# Fitting a minibinder to a Nocardia recombinase

How does a small helical protein hold on to a surface that is partly greasy and partly charged? This site, on a recombinase family protein from Nocardia, combines loops rich in nonpolar residues with a helix where isoleucine and phenylalanine sit beside aspartate and arginine. Covering nonpolar groups is generally favorable, but any polar group covered with them gives up water and needs a new partner.

The target sequence, possibly a single domain of the protein: MSYAFTCIPLAYGYVRTDLVAPQRLAETVARLTAAAADHGHELATVFYEDSPQSAALPEAFAELTIECRRSGAHTVFTLPGHLGGMAIPRICLLDFLAARGNAHVWELSS

The starting binder, 72 residues long: SKSPKEKKKILKKLREELNSPENEAYSPSAKKKLIRILEKIFEDEDFDFEGLGLTKEEIAFLDFVRDLYVKQ

Predicted complex (target, then binder):
């Protein structure tokens, strides 16, 4: 339970590292941080999905979901396409995050 | 605990997602197969899809959907 006068909701980021050129990763994180701030959130950390095909539920996405439930963060900032192209379709990942993490996704515009 | 109406809505969304041209995770034939199996899972939560020649990815997806939407 946070104190009222400076309580800024935490948020997380989610990045598929296979979809971002290494030299653009810092810029990508900066964009997620700015987007979170624009929506009134502090971006606490970014979960990096390095091996999206290693398991049914992508490992970083699973860890993100657990952390959202634990911390009470309810918004995840990500980029278009980063929840797609995996064995579990995007709509299922969103529903899983809602049901198990009590959180939803905000996708930045391209 | 999901109602038949909710299950039908979810199945419709899954069908649309799998049939999206942007979905590159599965071949067109795999998509058709998965949709038929999904229909059976939504009718019978214990539908056995073992022995259907499914890939590890297909099994993982079907188990995930059953656990998330069909079983309590």
């Amino acid at each position: 339970m946070s104190y009222a006068f400076t309580c800024i909701p935490l948020a997380y980021g989610y990045v598929r590292t296979d979809l971002v050129a290494p030299q653009r990763l810092a810029e990508t994180v900066a964009r997620l941080t700015a987007a979170a701030a624009d929506h009134g959130h502090e971006l606490a950390t970014v979960f990096y999905e390095d091996s999206p095909q290693s398991a049914a539920l992508p490992e970083a996405f699973a860890e993100l979901t657990i952390e959202c439930r634990r911390s009470g963060a309810h918004t995840v900032f990500t980029l278009p396409g980063h929840l797609g192209g995996m064995a579990i379709p995007r709509i299922c990942l969103l529903d899983f995050l809602a049901a198990r993490g009590n959180a939803h996704v905000w996708e930045l515009s391209s | 605990s999901k109602s038949p109406k909710e299950k039908k809505k979810i199945l419709k969304k899954l069908r649309e997602e799998l049939n999206s041209p942007e979905n590159e995770a599965y071949s067109p034939s795999a998509k058709k197969k998965l949709i038929r199996i999904l229909e059976k899972i939504f009718e019978d939560e214990d539908f056995d899809f073992e022995g259907l020649g499914l890939t590890k990815e297909e099994i993982a997806f079907l188990d995930f959907v059953r656990d998330l939407y069909v079983k309590q």

Nothing here has been tested at the bench, so every structure and every effect on binding is a prediction.

At the start, Lys13 and Glu17 in the binder's first helix lie against target Ile91, and binder Tyr26 reaches from a loop to target Ala87. The binder's third helix supplies the rest of the interface through Glu57, Ala60, Phe61, Phe64, Leu68 and Tyr69. Each round mutates the running best and is compared with it.

## Round 1: F64N

Can a small amide replace the aromatic ring of binder Phe64, in the third helix?

Result: F64N is expected to be a weaker binder and is dropped. The ring rests among target Leu57, Ile88, Cys92 and Phe96, whereas asparagine only grazes target Ala56. Contacts also shift elsewhere, but leaving this hydrophobic patch uncovered is the likely cost.

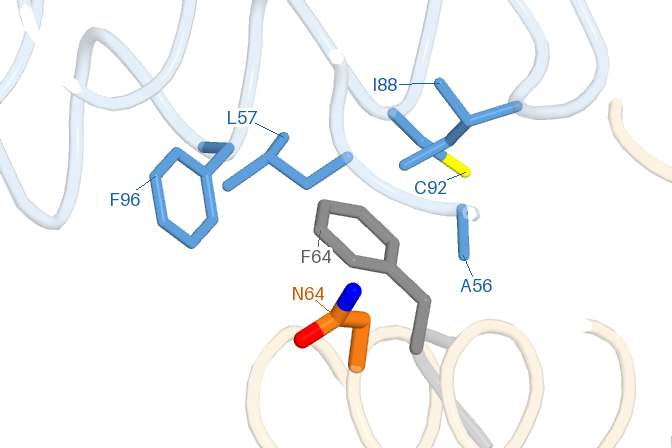
F64N, with the old side chain in gray, the new one in orange, and target Ala56, Leu57, Ile88, Cys92 and Phe96 in blue. These views use one predicted model apiece and draw its polar contacts as dashes; the description keeps to bonds found in a majority of the models.

## Round 2: A60G

What happens when binder Ala60, one helical turn earlier, loses its methyl group?

Result: The predicted effect is positive, and A60G joins the running best. Alanine leans on target Ala56, while glycine has no lasting contact with the target. The contacts do not explain the gain.

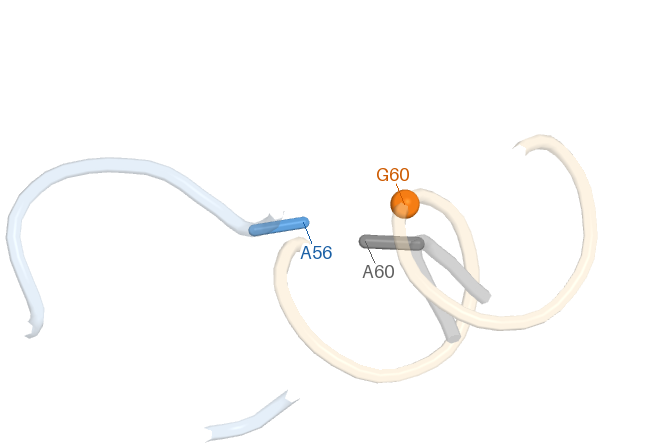
A60G beside target Ala56.

## Round 3: Y69L

How does leucine fare in place of binder Tyr69, near the end of the third helix?

Result: Y69L is far inferior by the score and is discarded. Tyrosine lies against target Asp95 and hydrogen-bonds to it. With leucine, the binder cannot be placed reliably on the target, plausibly because a pure hydrocarbon offers a carboxylate no partner.

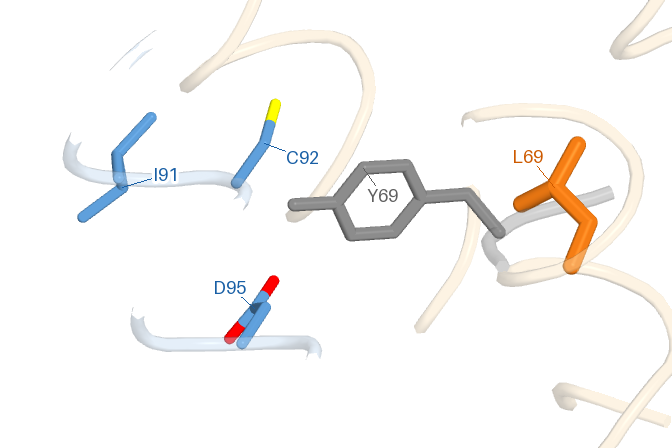
Y69L with target Ile91, Cys92 and Asp95.

## Round 4: Y26L

What does the same swap do at Tyr26, in the binder's loop?

Result: Y26L is expected to be a much weaker binder, so tyrosine stays. It sits against target Ala87 and forms a hydrogen bond with that residue's backbone. Leucine keeps neither interaction, which suggests that the loop loses an anchor.

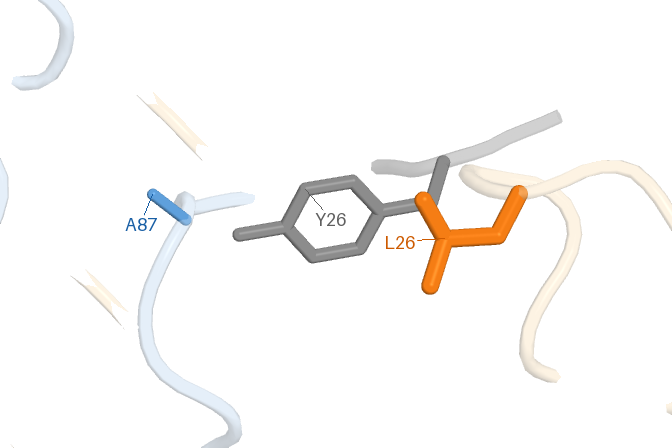
Y26L next to target Ala87.

## Round 5: K56R

Does it matter whether lysine or arginine carries the charge at binder position 56, in the third helix?

Result: The predicted effect of K56R is neutral, and lysine remains. Lysine has no consistent partner on the target, and arginine merely brushes target Ala55, as might be expected at the rim of an interface.

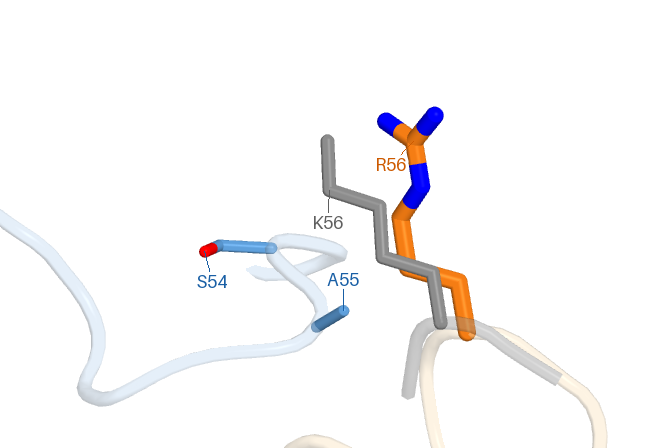
K56R near target Ser54 and Ala55.

## Round 6: Y26L/E57Y/G60I/Y69F

What if both interface tyrosines change while binder positions 57 and 60 gain bulk?

Result: The combination has a strongly negative predicted effect and is set aside. No dependable bound arrangement emerges, so the new contacts are unknown. The mutations remove the tyrosine hydroxyls available to target Ala87 and Asp95, and Y26L is already very costly alone, but the shares of the others cannot be separated.

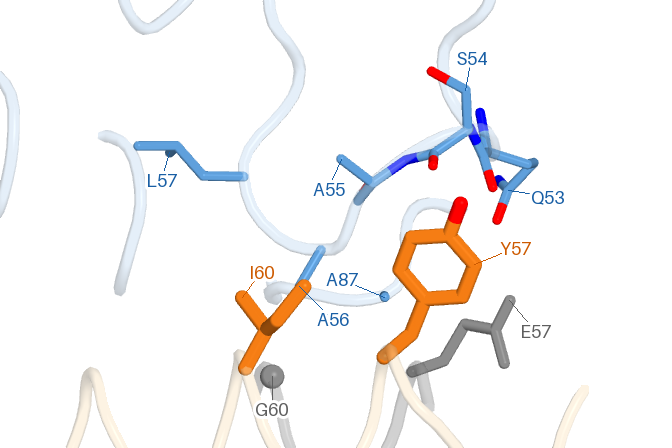
E57Y and G60I, with the variant laid onto the earlier design's pose, near target Gln53 through Leu57 and Ala87.

## Round 7: F64K

Can the long, charged chain of lysine stand in for binder Phe64?

Result: By the score, F64K is far inferior, and phenylalanine is retained. Lysine still reaches target Leu57 but gives up Ile88, Cys92 and Phe96. A salt bridge that the running best makes between binder Lys13 and target Asp95 also disappears. As with asparagine, a polar group seems poorly suited to this greasy patch.

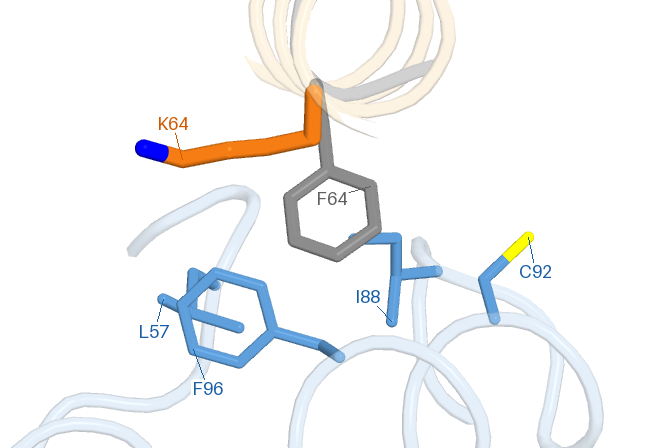
F64K with target Leu57, Ile88, Cys92 and Phe96.

## Round 8: L68F

What comes of putting an aromatic ring at binder Leu68, in the third helix?

Result: L68F is expected to be a stronger binder and is carried forward. Phenylalanine keeps leucine's contacts with target Asp95 and Phe96 and extends to Ala99 and Arg100. This wider coverage of the target helix probably explains the gain. Elsewhere, binder Ala25 settles against target Gly85, and binder Phe64 lets go of target Leu57.

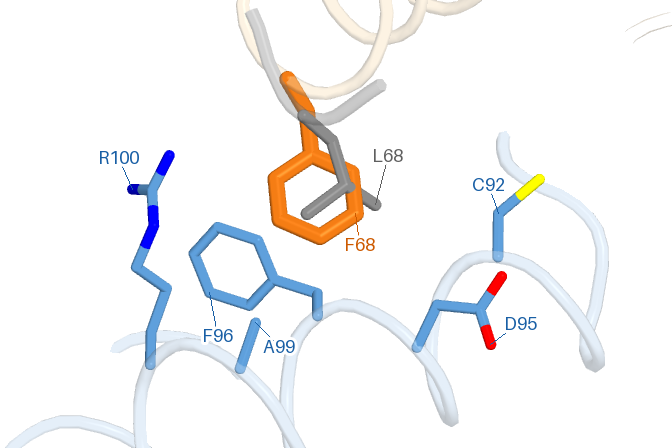
L68F alongside target Cys92, Asp95, Phe96, Ala99 and Arg100.

## Round 9: N23P

How does the binder's loop respond to a rigid proline in place of Asn23?

Result: N23P is about level by the score and is not adopted. Asparagine only skims target Pro89, and proline makes no persistent contact, so little appears to be at stake.

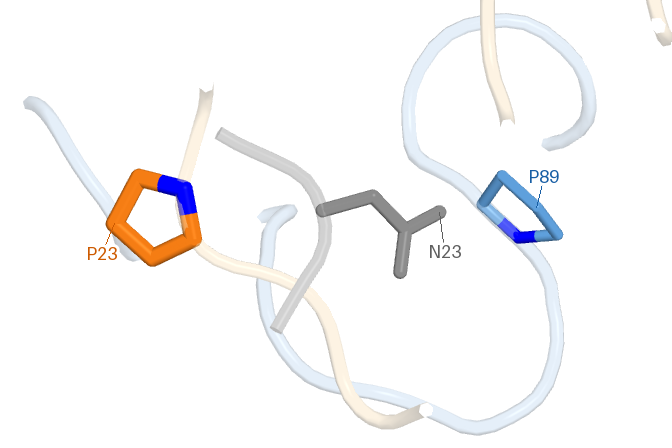
N23P near target Pro89.

## Round 10: K5E/K13R/Y26F/E57G

What follows from changing two first-helix lysines, the loop tyrosine and a third-helix glutamate of the binder together?

Result: The predicted effect is negative, and none of the set is kept. Binder position 5 stays clear of the target, while Arg13 holds the salt bridge to target Asp95 but loses target Ile91. Binder Phe26 still meets target Ala87 without the backbone hydrogen bond, and binder Gly57 keeps only a trace of glutamate's contact with that alanine. Any of these losses could contribute.

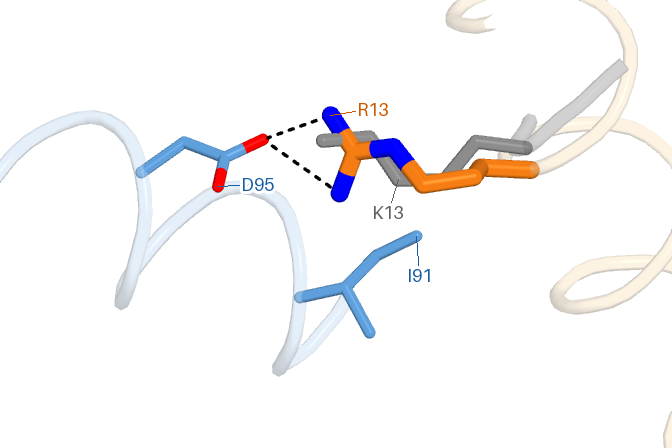
K13R with target Ile91 and Asp95.

## Round 11: A25P

What does proline do at Ala25 of the binder's loop?

Result: A25P is expected to bind about as well as the running best, which stands. Proline keeps alanine's contact with target Gly85 and adds Met86, but the extra contact brings no clear benefit.

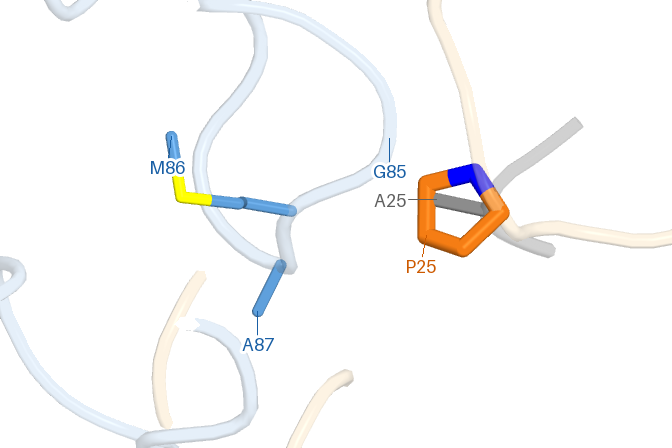
A25P beside target Gly85, Met86 and Ala87.

## Round 12: A25G

And what about flexible glycine at the same position?

Result: A25G makes no real difference to the score, so alanine stays. Glycine touches target Gly85 and Met86 only lightly. With both stiff and flexible residues tolerated, this position looks permissive.

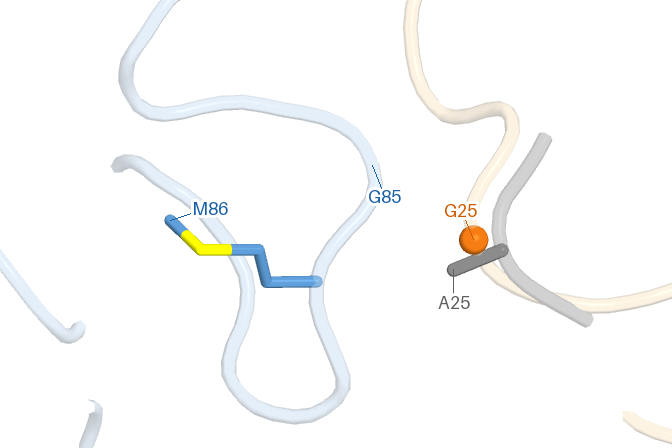
A25G beside target Gly85 and Met86.

## Round 13: Y69A

What happens when binder Tyr69 is trimmed to a methyl group?

Result: The predicted effect of Y69A is large and negative, and it is rejected. In the running best, tyrosine lies against target Cys92 and Asp95 and hydrogen-bonds to the latter. Alanine, like leucine, cannot make that bond, and again the binder's placement becomes uncertain.

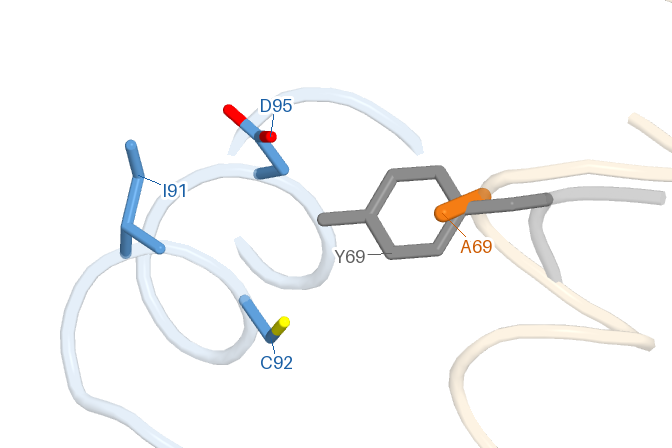
Y69A with target Ile91, Cys92 and Asp95.

## Round 14: K13R/N23P/E24T/A25M

How does arginine in the binder's first helix combine with three neighboring loop mutations?

Result: This variant is superior by the score and becomes the running best. Binder Met25 lies against target Met86 and Ala87, where alanine meets Gly85, and binder Pro23 and Thr24 now brush that glycine. Binder Arg13 preserves lysine's contact with target Ile91 and its salt bridge to Asp95. Binder Glu17 gains a hydrogen bond to the backbone of target Ile91, while binder Phe64 loses touch with target Cys92.

Methionine's nonpolar reach and the new hydrogen bond are both plausible contributors, but no single mutation can take the credit.

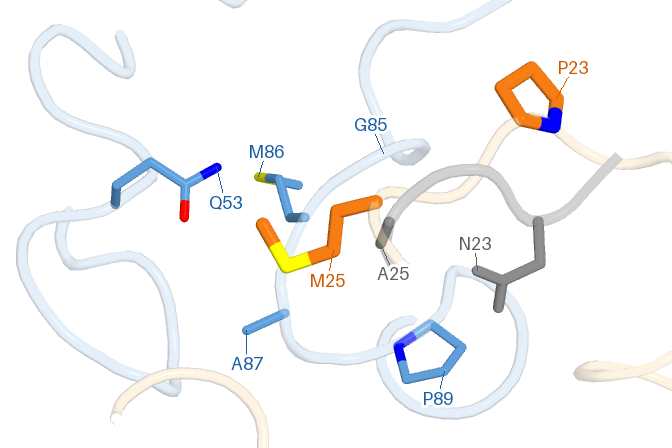
A25M and N23P with target Gln53, Gly85, Met86, Ala87 and Pro89.

## Round 15: F68I

Can branched isoleucine do the job of binder Phe68?

Result: F68I is expected to be a weaker binder, so the ring stays. Isoleucine holds on to target Phe96 but loses Asp95, Ala99 and Arg100, although binder Phe64 regains target Cys92. Taken with leucine at this position, that suggests reach matters as well as hydrophobicity.

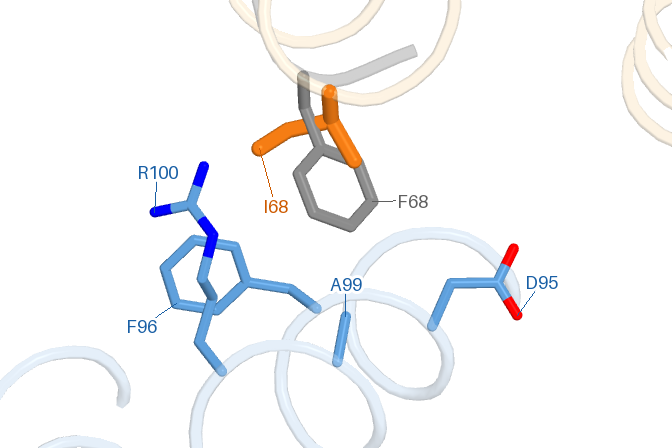
F68I alongside target Asp95, Phe96, Ala99 and Arg100.

## Round 16: R13V/F61I/Y69H/Q72R

What if binder positions 13 and 61 become branched hydrocarbons, with histidine at 69 and arginine at the chain's end?

Result: The variant is far inferior by the score and goes no further. It replaces binder Arg13 and Tyr69, both polar partners of target Asp95, along with binder Phe61, which rests on target Pro89, and binder Gln72, which grazes target Arg100. With no trustworthy model of the new complex, the loss cannot be pinned on any one mutation.

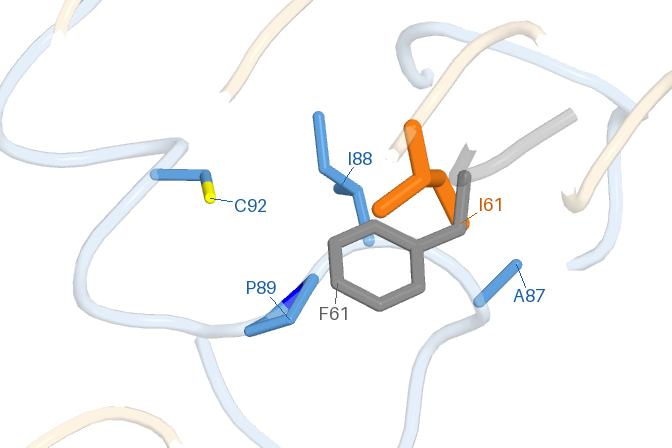
F61I with target Ala87, Ile88, Pro89 and Cys92.

## Round 17: K56Y

Does an aromatic side chain at binder Lys56 change anything?

Result: The predicted effect of K56Y is negligible, and it is not taken up. Lysine now makes glancing contact with target Gln53, and tyrosine skims the target loop from Gln53 to Ala56. Such light touches apparently add little.

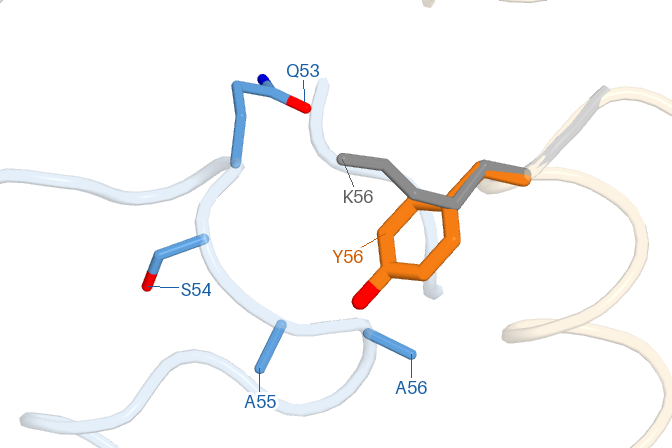
K56Y near target Gln53, Ser54, Ala55 and Ala56.

## Round 18: Y69Q

Can glutamine, polar but without a ring, substitute for binder Tyr69?

Result: Y69Q is inferior by the score, and tyrosine remains. Glutamine keeps a hydrogen bond to target Asp95 but loses the ring's close fit against Cys92 and Asp95, while binder Phe64 picks up target Cys92. The penalty is milder than those for leucine and alanine in earlier designs, suggesting that both the bond and the ring count.

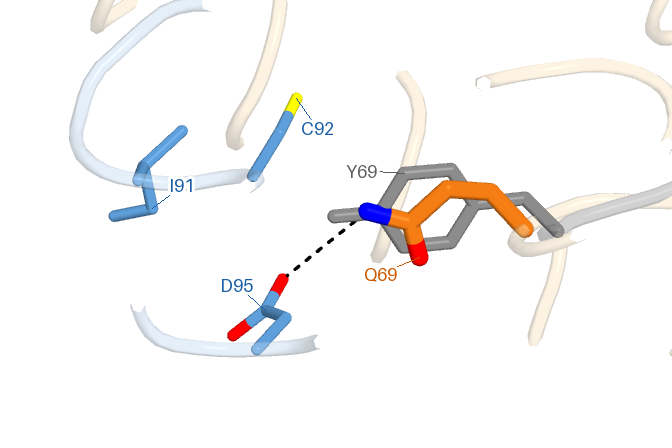
Y69Q with target Ile91, Cys92 and Asp95.

## What this target wants

The best design overall comes from round 14 and carries K13R/N23P/E24T/A25M/A60G/L68F. It is expected to be a much stronger binder than the starting design, and its interface is modelled with confidence.

Its sequence: SKSPKEKKKILKRLREELNSPEPTMYSPSAKKKLIRILEKIFEDEDFDFEGLGLTKEEIGFLDFVRDFYVKQ

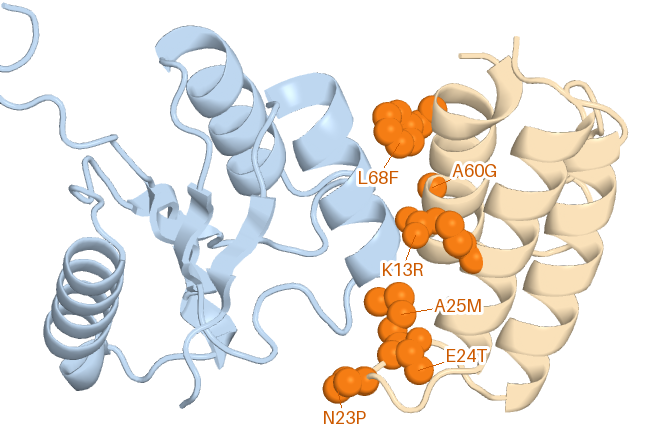
The final complex, with the target in pale blue, the binder in pale orange and side chains that differ from the start as orange spheres.

The predictions favor an aromatic face on the binder's third helix. Binder Phe64 covers target Ile88 and Phe96, binder Phe68 stretches along the target helix from Asp95 to Arg100, and binder Tyr69 pairs a ring with a hydrogen bond to target Asp95. Binder Phe61 on target Pro89 and binder Glu57 on target Ala87 complete this face, though neither is tested alone.

Around that core, the favored design meets the target's polar groups with partners. Binder Tyr26 bonds to the backbone of target Ala87, binder Glu17 to the backbone of target Ile91, and a positive side chain at binder position 13 pairs with target Asp95. Glycine is preferred to alanine at binder position 60 for reasons that remain unclear, and Met25 is supported only as part of a group. Single changes at binder positions 23, 25 and 56 matter little.

In the binder, the predictions argue against polar or charged residues at 64, smaller aliphatic ones at 68, and replacements for Tyr26 or Tyr69 that give up the ring or the hydrogen bond, above all those that give up both.